The starting design is a 64-residue minibinder that lays its second helix along a short strand of its target, the cysteine protease YraA, and reaches the neighbouring loops and an acidic helix. All structures and binding outcomes here come from computation, and none has been measured.

Target: MAELSGKKILVLVTNQGVEQDELKVPLEKLRADGAEVTVAAPETGEVKSLVGDWDRGETFPVDQTISSVNESEYDLLLLPGGTLNADALRLDQDAQKTAKAFASSGRPVAALCHGPWLLVETGLVDGKTLTSYPSVKTDIVNAGGNWVDQEVKVCPAKEWTLITSRNPGDLDAFVGAIEEQLTA

Starting design: LYYYYNRTPESLEAYRKELVARIEEELRRRGPDGGSRRARRRIINERTNPVDAEIAAAYRRRRQ

The predicted pose of the binder on its target:
Amino acid sequence: MAELSGKKILVLVTNQGVEQDELKVPLEKLRADGAEVTVAAPETGEVKSLVGDWDRGETFPVDQTISSVNESEYDLLLLPGGTLNADALRLDQDAQKTAKAFASSGRPVAALCHGPWLLVETGLVDGKTLTSYPSVKTDIVNAGGNWVDQEVKVCPAKEWTLITSRNPGDLDAFVGAIEEQLTA
Amino acid sequence: LYYYYNRTPESLEAYRKELVARIEEELRRRGPDGGSRRARRRIINERTNPVDAEIAAAYRRRRQ
């Protein structure tokens, strides 16, 4: 069991469309490790999740709006997927600024499934090696990234760490890499 | 083994695939006492980082 007391993790999602387990599993595991995990969305209220982009999943409370977050207080940025979630999030200007701030400061970013779309939008994948949901591969390559088919990829290039995984089946590996990053 | 500098991205990707297979076989020979799943994943990531940087550079050269 990792010990993450004192670590602060920022999760960016939109208010609907995140893949349920890609939010739920990291949220539960990292909080059980002792981390403070903040779920930020464009609006107050709830995050309405989906399962397989189709079925309604659980709802989760919004802890803070993305626009009101002080991103500098956080140790790691976490970007879950879900096609509708990631598609909308990549256009959110505050989410874009947040991702750029983490990369420029050398703080780690963890993204899975479609979550890397925000990193494509901001140009942050250039020169990085990463994985994702397979349909994002062409977008990553066109944006200058090196796509690999791997359960989890931890890329240290360009003085910031990017942790990526492909889908909910990879969640053990994904959370494990986050835990290792924060206890190093 | 690297065979050539400035190889095509496809050749480097093939080499990477072989490298991962060799690492996995090495780890398998160690058995359960050779490391946790987490440690095995870390070893693969660390040992592929250099060739991944070369693959990225090779694609960048192709686009220029």

Residues numbered above 100 are the target's, and the rest are the binder's. Each variant is built on and compared with the reference, the best design so far.

What do R16G, R38L and N45D do together? Arg16 touches Val148 and hydrogen-bonds to Gln150, Arg38 pairs with Glu179 and Glu180, and Asn45 hydrogen-bonds to the backbone of Val152 and Val154. Predicted binding is weaker, with no reliable pose. Leucine cannot form salt bridges and aspartate lacks asparagine's donor group, so several polar links are probably lost.

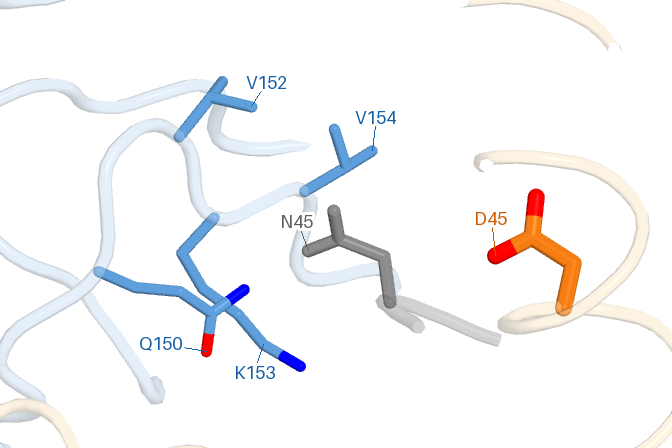
N45D beside the target's Val152, Lys153 and Val154, with the old side chain gray, the new one orange and target residues blue. Dashes in these pictures mark polar contacts in a single prediction; some don't hold up in repeat predictions, and the text doesn't count them.

How does a variant with D52Y and I55V fare? Asp52 rests on Thr129 and forms a salt bridge with Lys153, while Ile55 lies against Asn146. The pair is predicted to impair binding, and the placement becomes uncertain. The lost charge or the shorter side chain at 55 could be responsible.

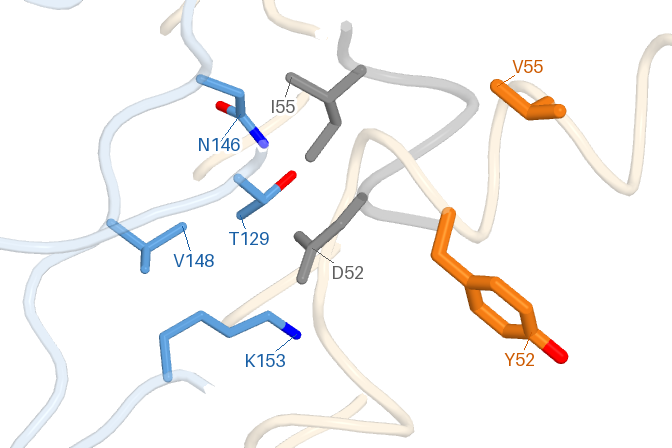
D52Y and I55V near the target's Thr129, Asn146 and Lys153.

What about N49E with D52L? Asn49 touches Pro156 and hydrogen-bonds to Lys153, the partner of Asp52. These changes are expected to reduce affinity. No dependable pose emerges, which suggests that an acid at 49 may not stand in for the one at 52.

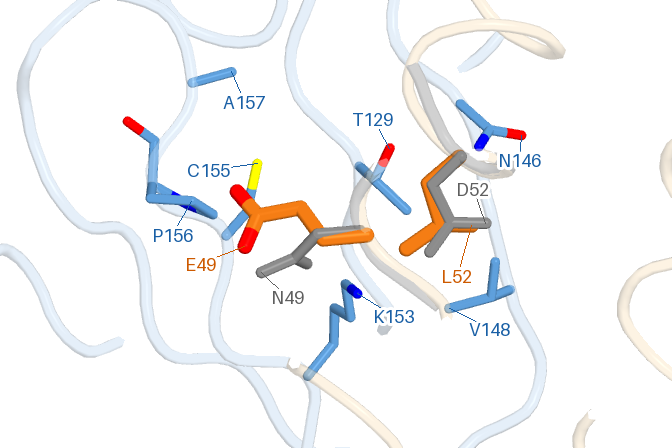
N49E and D52L around the target's Lys153 and Pro156.

Suppose N45P, T48E and D52L are combined? Asn45 holds the target's backbone, and Thr48 and Asp52 both engage Lys153. Predicted binding is reduced, without a clear docking position. Proline cannot donate hydrogen bonds and tends to kink helices, though its share of the loss is unknown.

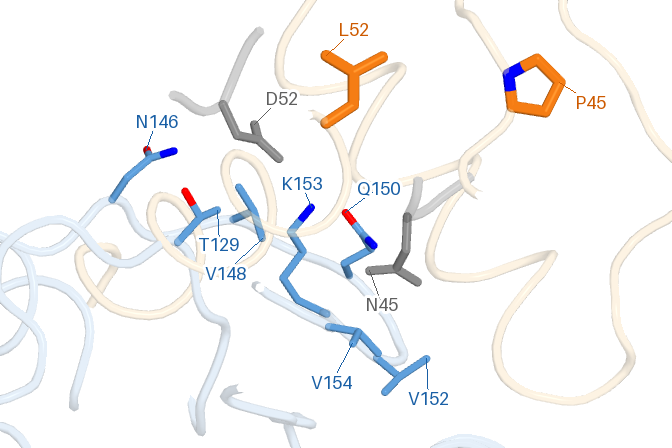
N45P and D52L near the target's Thr129, Lys153 and Val154.

What happens with Y59R alone? Tyr59, late in the second helix, makes no lasting contact with the target. The change is expected to hurt, and the complex cannot be modelled with confidence. The contacts offer no explanation.

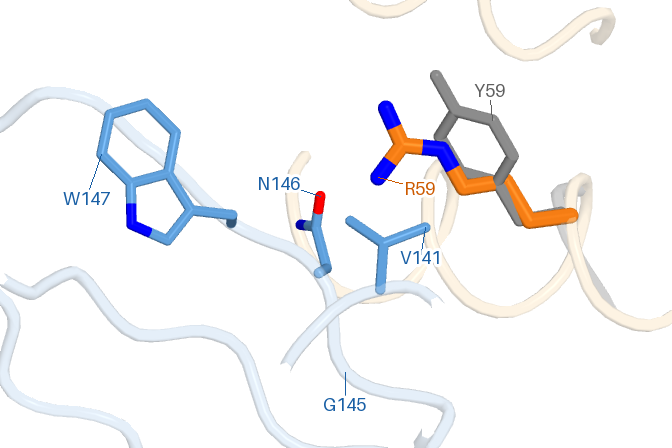
Y59R beside the target's Val141, Gly145 and Asn146.

And if Y59R comes with R41V? Arg41 forms a salt bridge with Glu151 and lies against Val152 and Ala173. Predicted binding is much stronger, and this variant becomes the reference, carrying both changes. Val41 keeps the Val152 contact, while Arg37 takes over Glu151 and Ala173. Arg59 grazes Val141, Gly145 and Asn146, and Asn45 gains a hydrogen bond to Lys153. R41V is the only difference from the previous variant, so it makes the gain in this setting, perhaps by leaving room for Arg37.

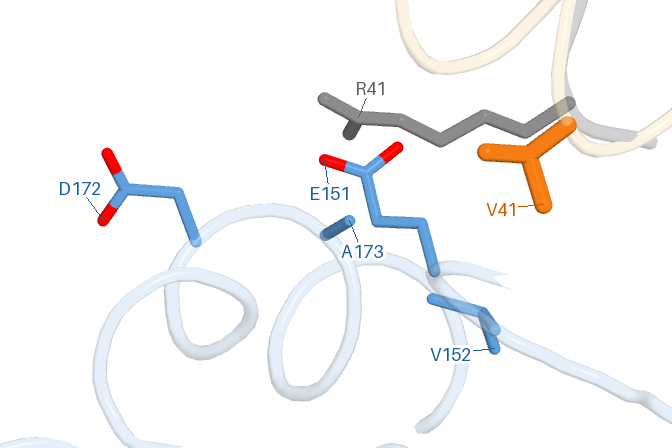
R41V among the target's Glu151, Val152 and Ala173.

Where do L27F, R37S and R59I lead? Leu27 has no regular target contact, Arg37 pairs with Glu151, and Arg59 brushes the loop around Gly145. The set is predicted to impair binding severely, leaving no trustworthy pose. Serine is too short and neutral to replace the Glu151 salt bridge, which is one likely cause.

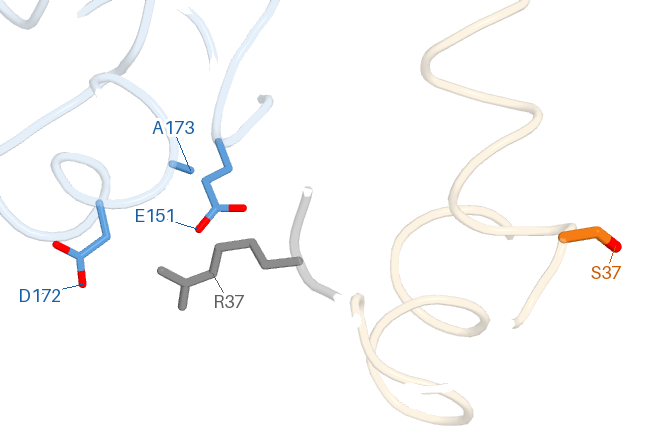
R37S near the target's Glu151, Asp172 and Ala173.

How do R37H, N45Y and D52N compare with the reference? The original residues bind Glu151, the backbone of Val152 and Val154, and Lys153, respectively. Predicted binding is far weaker, and the binder finds no settled position. Two salt bridges are probably lost, and tyrosine may be too bulky so close to the target's backbone.

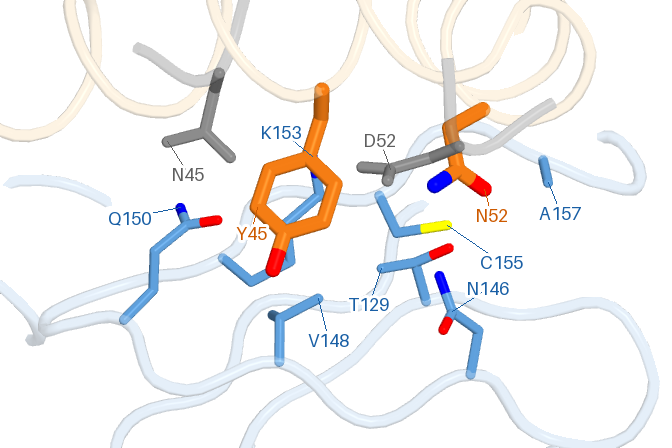
N45Y and D52N near the target's Thr129, Gln150 and Lys153.

What is the effect of E13L? Glu13, in the first helix, only skims Asn146. The change is expected to enhance affinity and joins the reference. Leu13 touches Asn146 just as lightly, while Asn45 trades its hydrogen bond with Lys153 for one with Gln150. A neutral side chain may be easier to shield from water here, but the contacts hardly explain the gain.

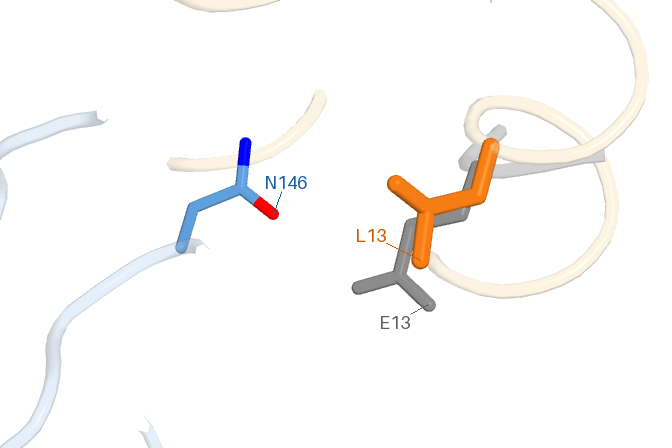
E13L next to the target's Asn146.

What follows from R16H, R22E and N49G? Arg16 contacts Val148 and Gln150 but sits near the like-charged Lys153. Arg22 has no steady partner, and Asn49 touches Lys153 and Pro156. Predicted binding is improved, and all three changes are kept. His16 rests against Thr129 and Lys153 and hydrogen-bonds to the lysine, Glu22 stays out of contact, and Gly49 grazes Pro156. Leu13 settles onto Asn146, Arg37 onto Glu151 and Arg38 onto Gly176, while a few contacts go, including the bond from Asn45 to Gln150. Relief of repulsion at Lys153 is a plausible reason, though no change is isolated.

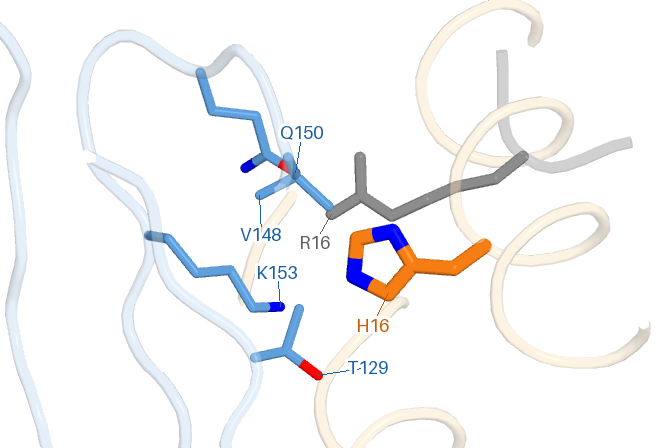
R16H among the target's Thr129, Val148, Gln150 and Lys153.

Does K17Q matter? Lys17 lightly touches Trp147 and Val148. Predicted binding is essentially unchanged, so the reference keeps lysine. Gln17 makes no lasting contact, suggesting that this marginal touch contributes little.

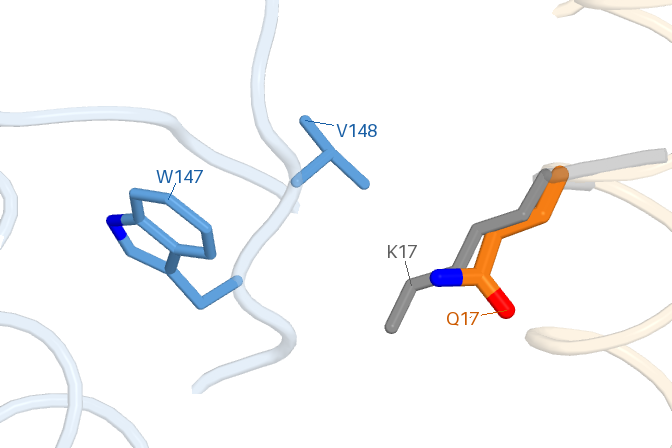
K17Q beside the target's Trp147 and Val148.

How does the design respond to H16R, D33A and A39E? His16 contacts Thr129 and Lys153, whereas Asp33, in the connecting loop, and Ala39, in the second helix, have no regular target partners. The combination is expected to reduce affinity sharply, and no reliable pose remains. Repulsion from Lys153 may return, but earlier references tolerate Arg16, so the other changes could matter too.

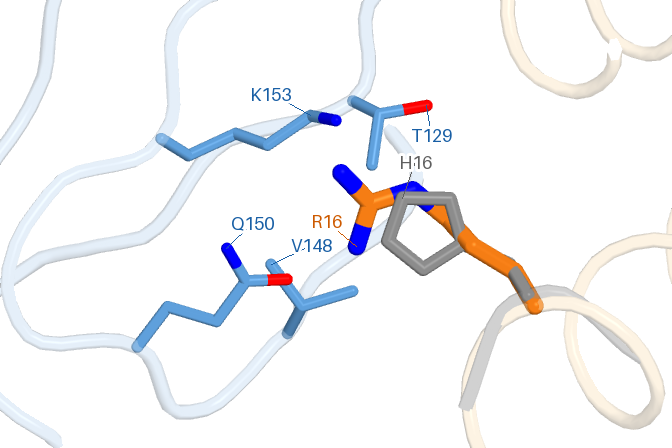
H16R near the target's Thr129, Gln150 and Lys153.

What do N45V and R59G bring? Asn45 bonds to the backbone of Val152 and Val154. In the current reference, Arg59 forms a salt bridge with Asp126 and a hydrogen bond to the backbone of Gly144. Predicted binding is much weaker, with the placement unresolved. Neither new residue has a polar side chain, so two separate anchors probably disappear.

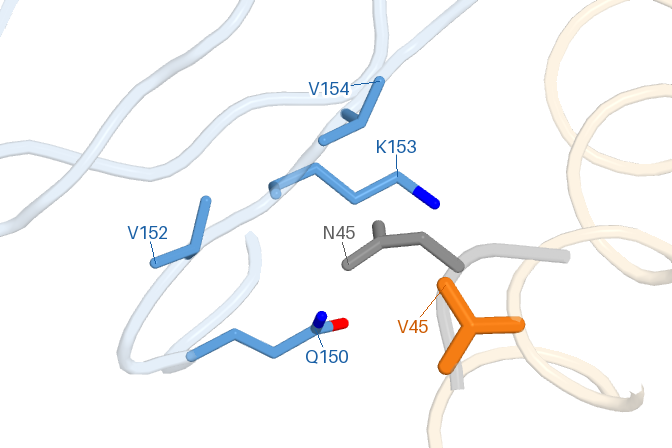
N45V beside the target's Val152, Lys153 and Val154.

What of V20L, R42G and R59I? Val20 grazes Gln150, Arg42 grazes Glu180, and Arg59 holds Asp126 and Gly144. This variant is expected to hurt binding badly and yields no convincing pose. Isoleucine cannot reproduce arginine's polar contacts, and glycine may also loosen the helix.

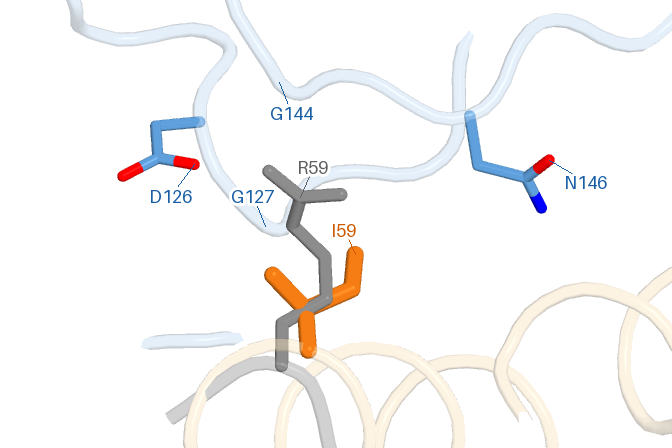
R59I near the target's Asp126, Gly127 and Gly144.

How do H16T and I44T perform? His16 sits against Thr129 and Lys153, while Ile44 just reaches Gln150. Predicted binding is greatly reduced, and the docking is uncertain. Threonine may be too short to do histidine's job, and two threonines could make the helices less stable.

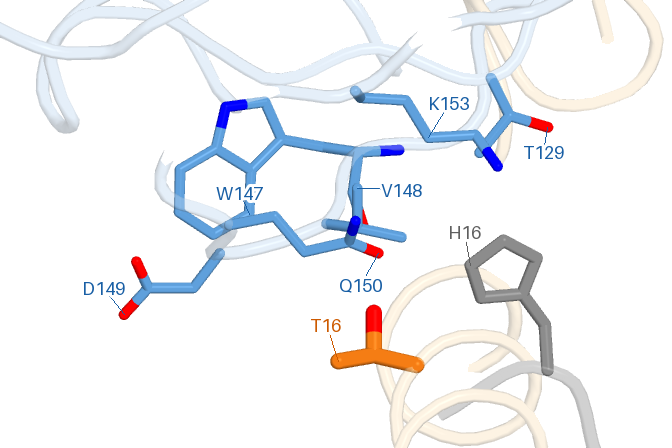
H16T near the target's Thr129, Val148 and Lys153.

What results from N45K, R59K and R63D? Asn45 binds the target's backbone, and Arg59 and Arg63 both pair with Asp126. The changes are predicted to impair binding heavily, with no dependable pose. Lys45 would bring positive charge near Lys153 and Asp63 negative charge near Asp126, so repulsion is plausible at both sites. Lys59 keeps its charge but offers fewer hydrogen bonds.

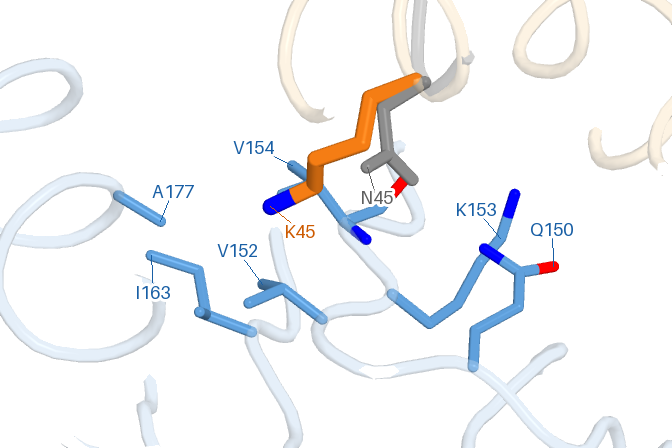
N45K beside the target's Val152, Lys153 and Val154.

The best design overall carries E13L, R16H, R22E, R41V, N49G and Y59R. Its interface is modelled with confidence, and its predicted binding is much stronger than that of the starting design.

Final design: LYYYYNRTPESLLAYHKELVAEIEEELRRRGPDGGSRRARVRIINERTGPVDAEIAAARRRRRQ

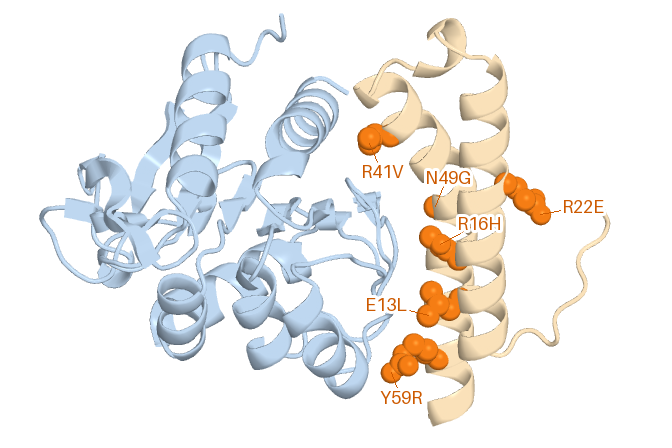
The whole final complex, with the target pale blue, the binder pale orange and side chains that differ from the start as orange spheres.

At the centre of the site, the predictions favor a compact hydrogen-bonding side chain, Asn45, against the backbone of Val152 and Val154. They favor neutral polar or acidic partners around Lys153: His16, Thr48 and Asp52. A small hydrophobic residue at 41 suits Val152, and leucine at 13 suits the surface of Asn146. The acidic flanks are matched by arginines, with Arg37 at Glu151, Arg38 at Glu179, and Arg59 and Arg63 at Asp126, although Y59R helps only in the company of R41V.

The predictions argue against arginine at 41, positive charge close to Lys153, and removing the flanking salt bridges. Every variant that replaces Asn45 or Asp52 has weaker predicted binding, but each also carries other changes, so these are positions to preserve on the evidence of both their contacts and those combined losses.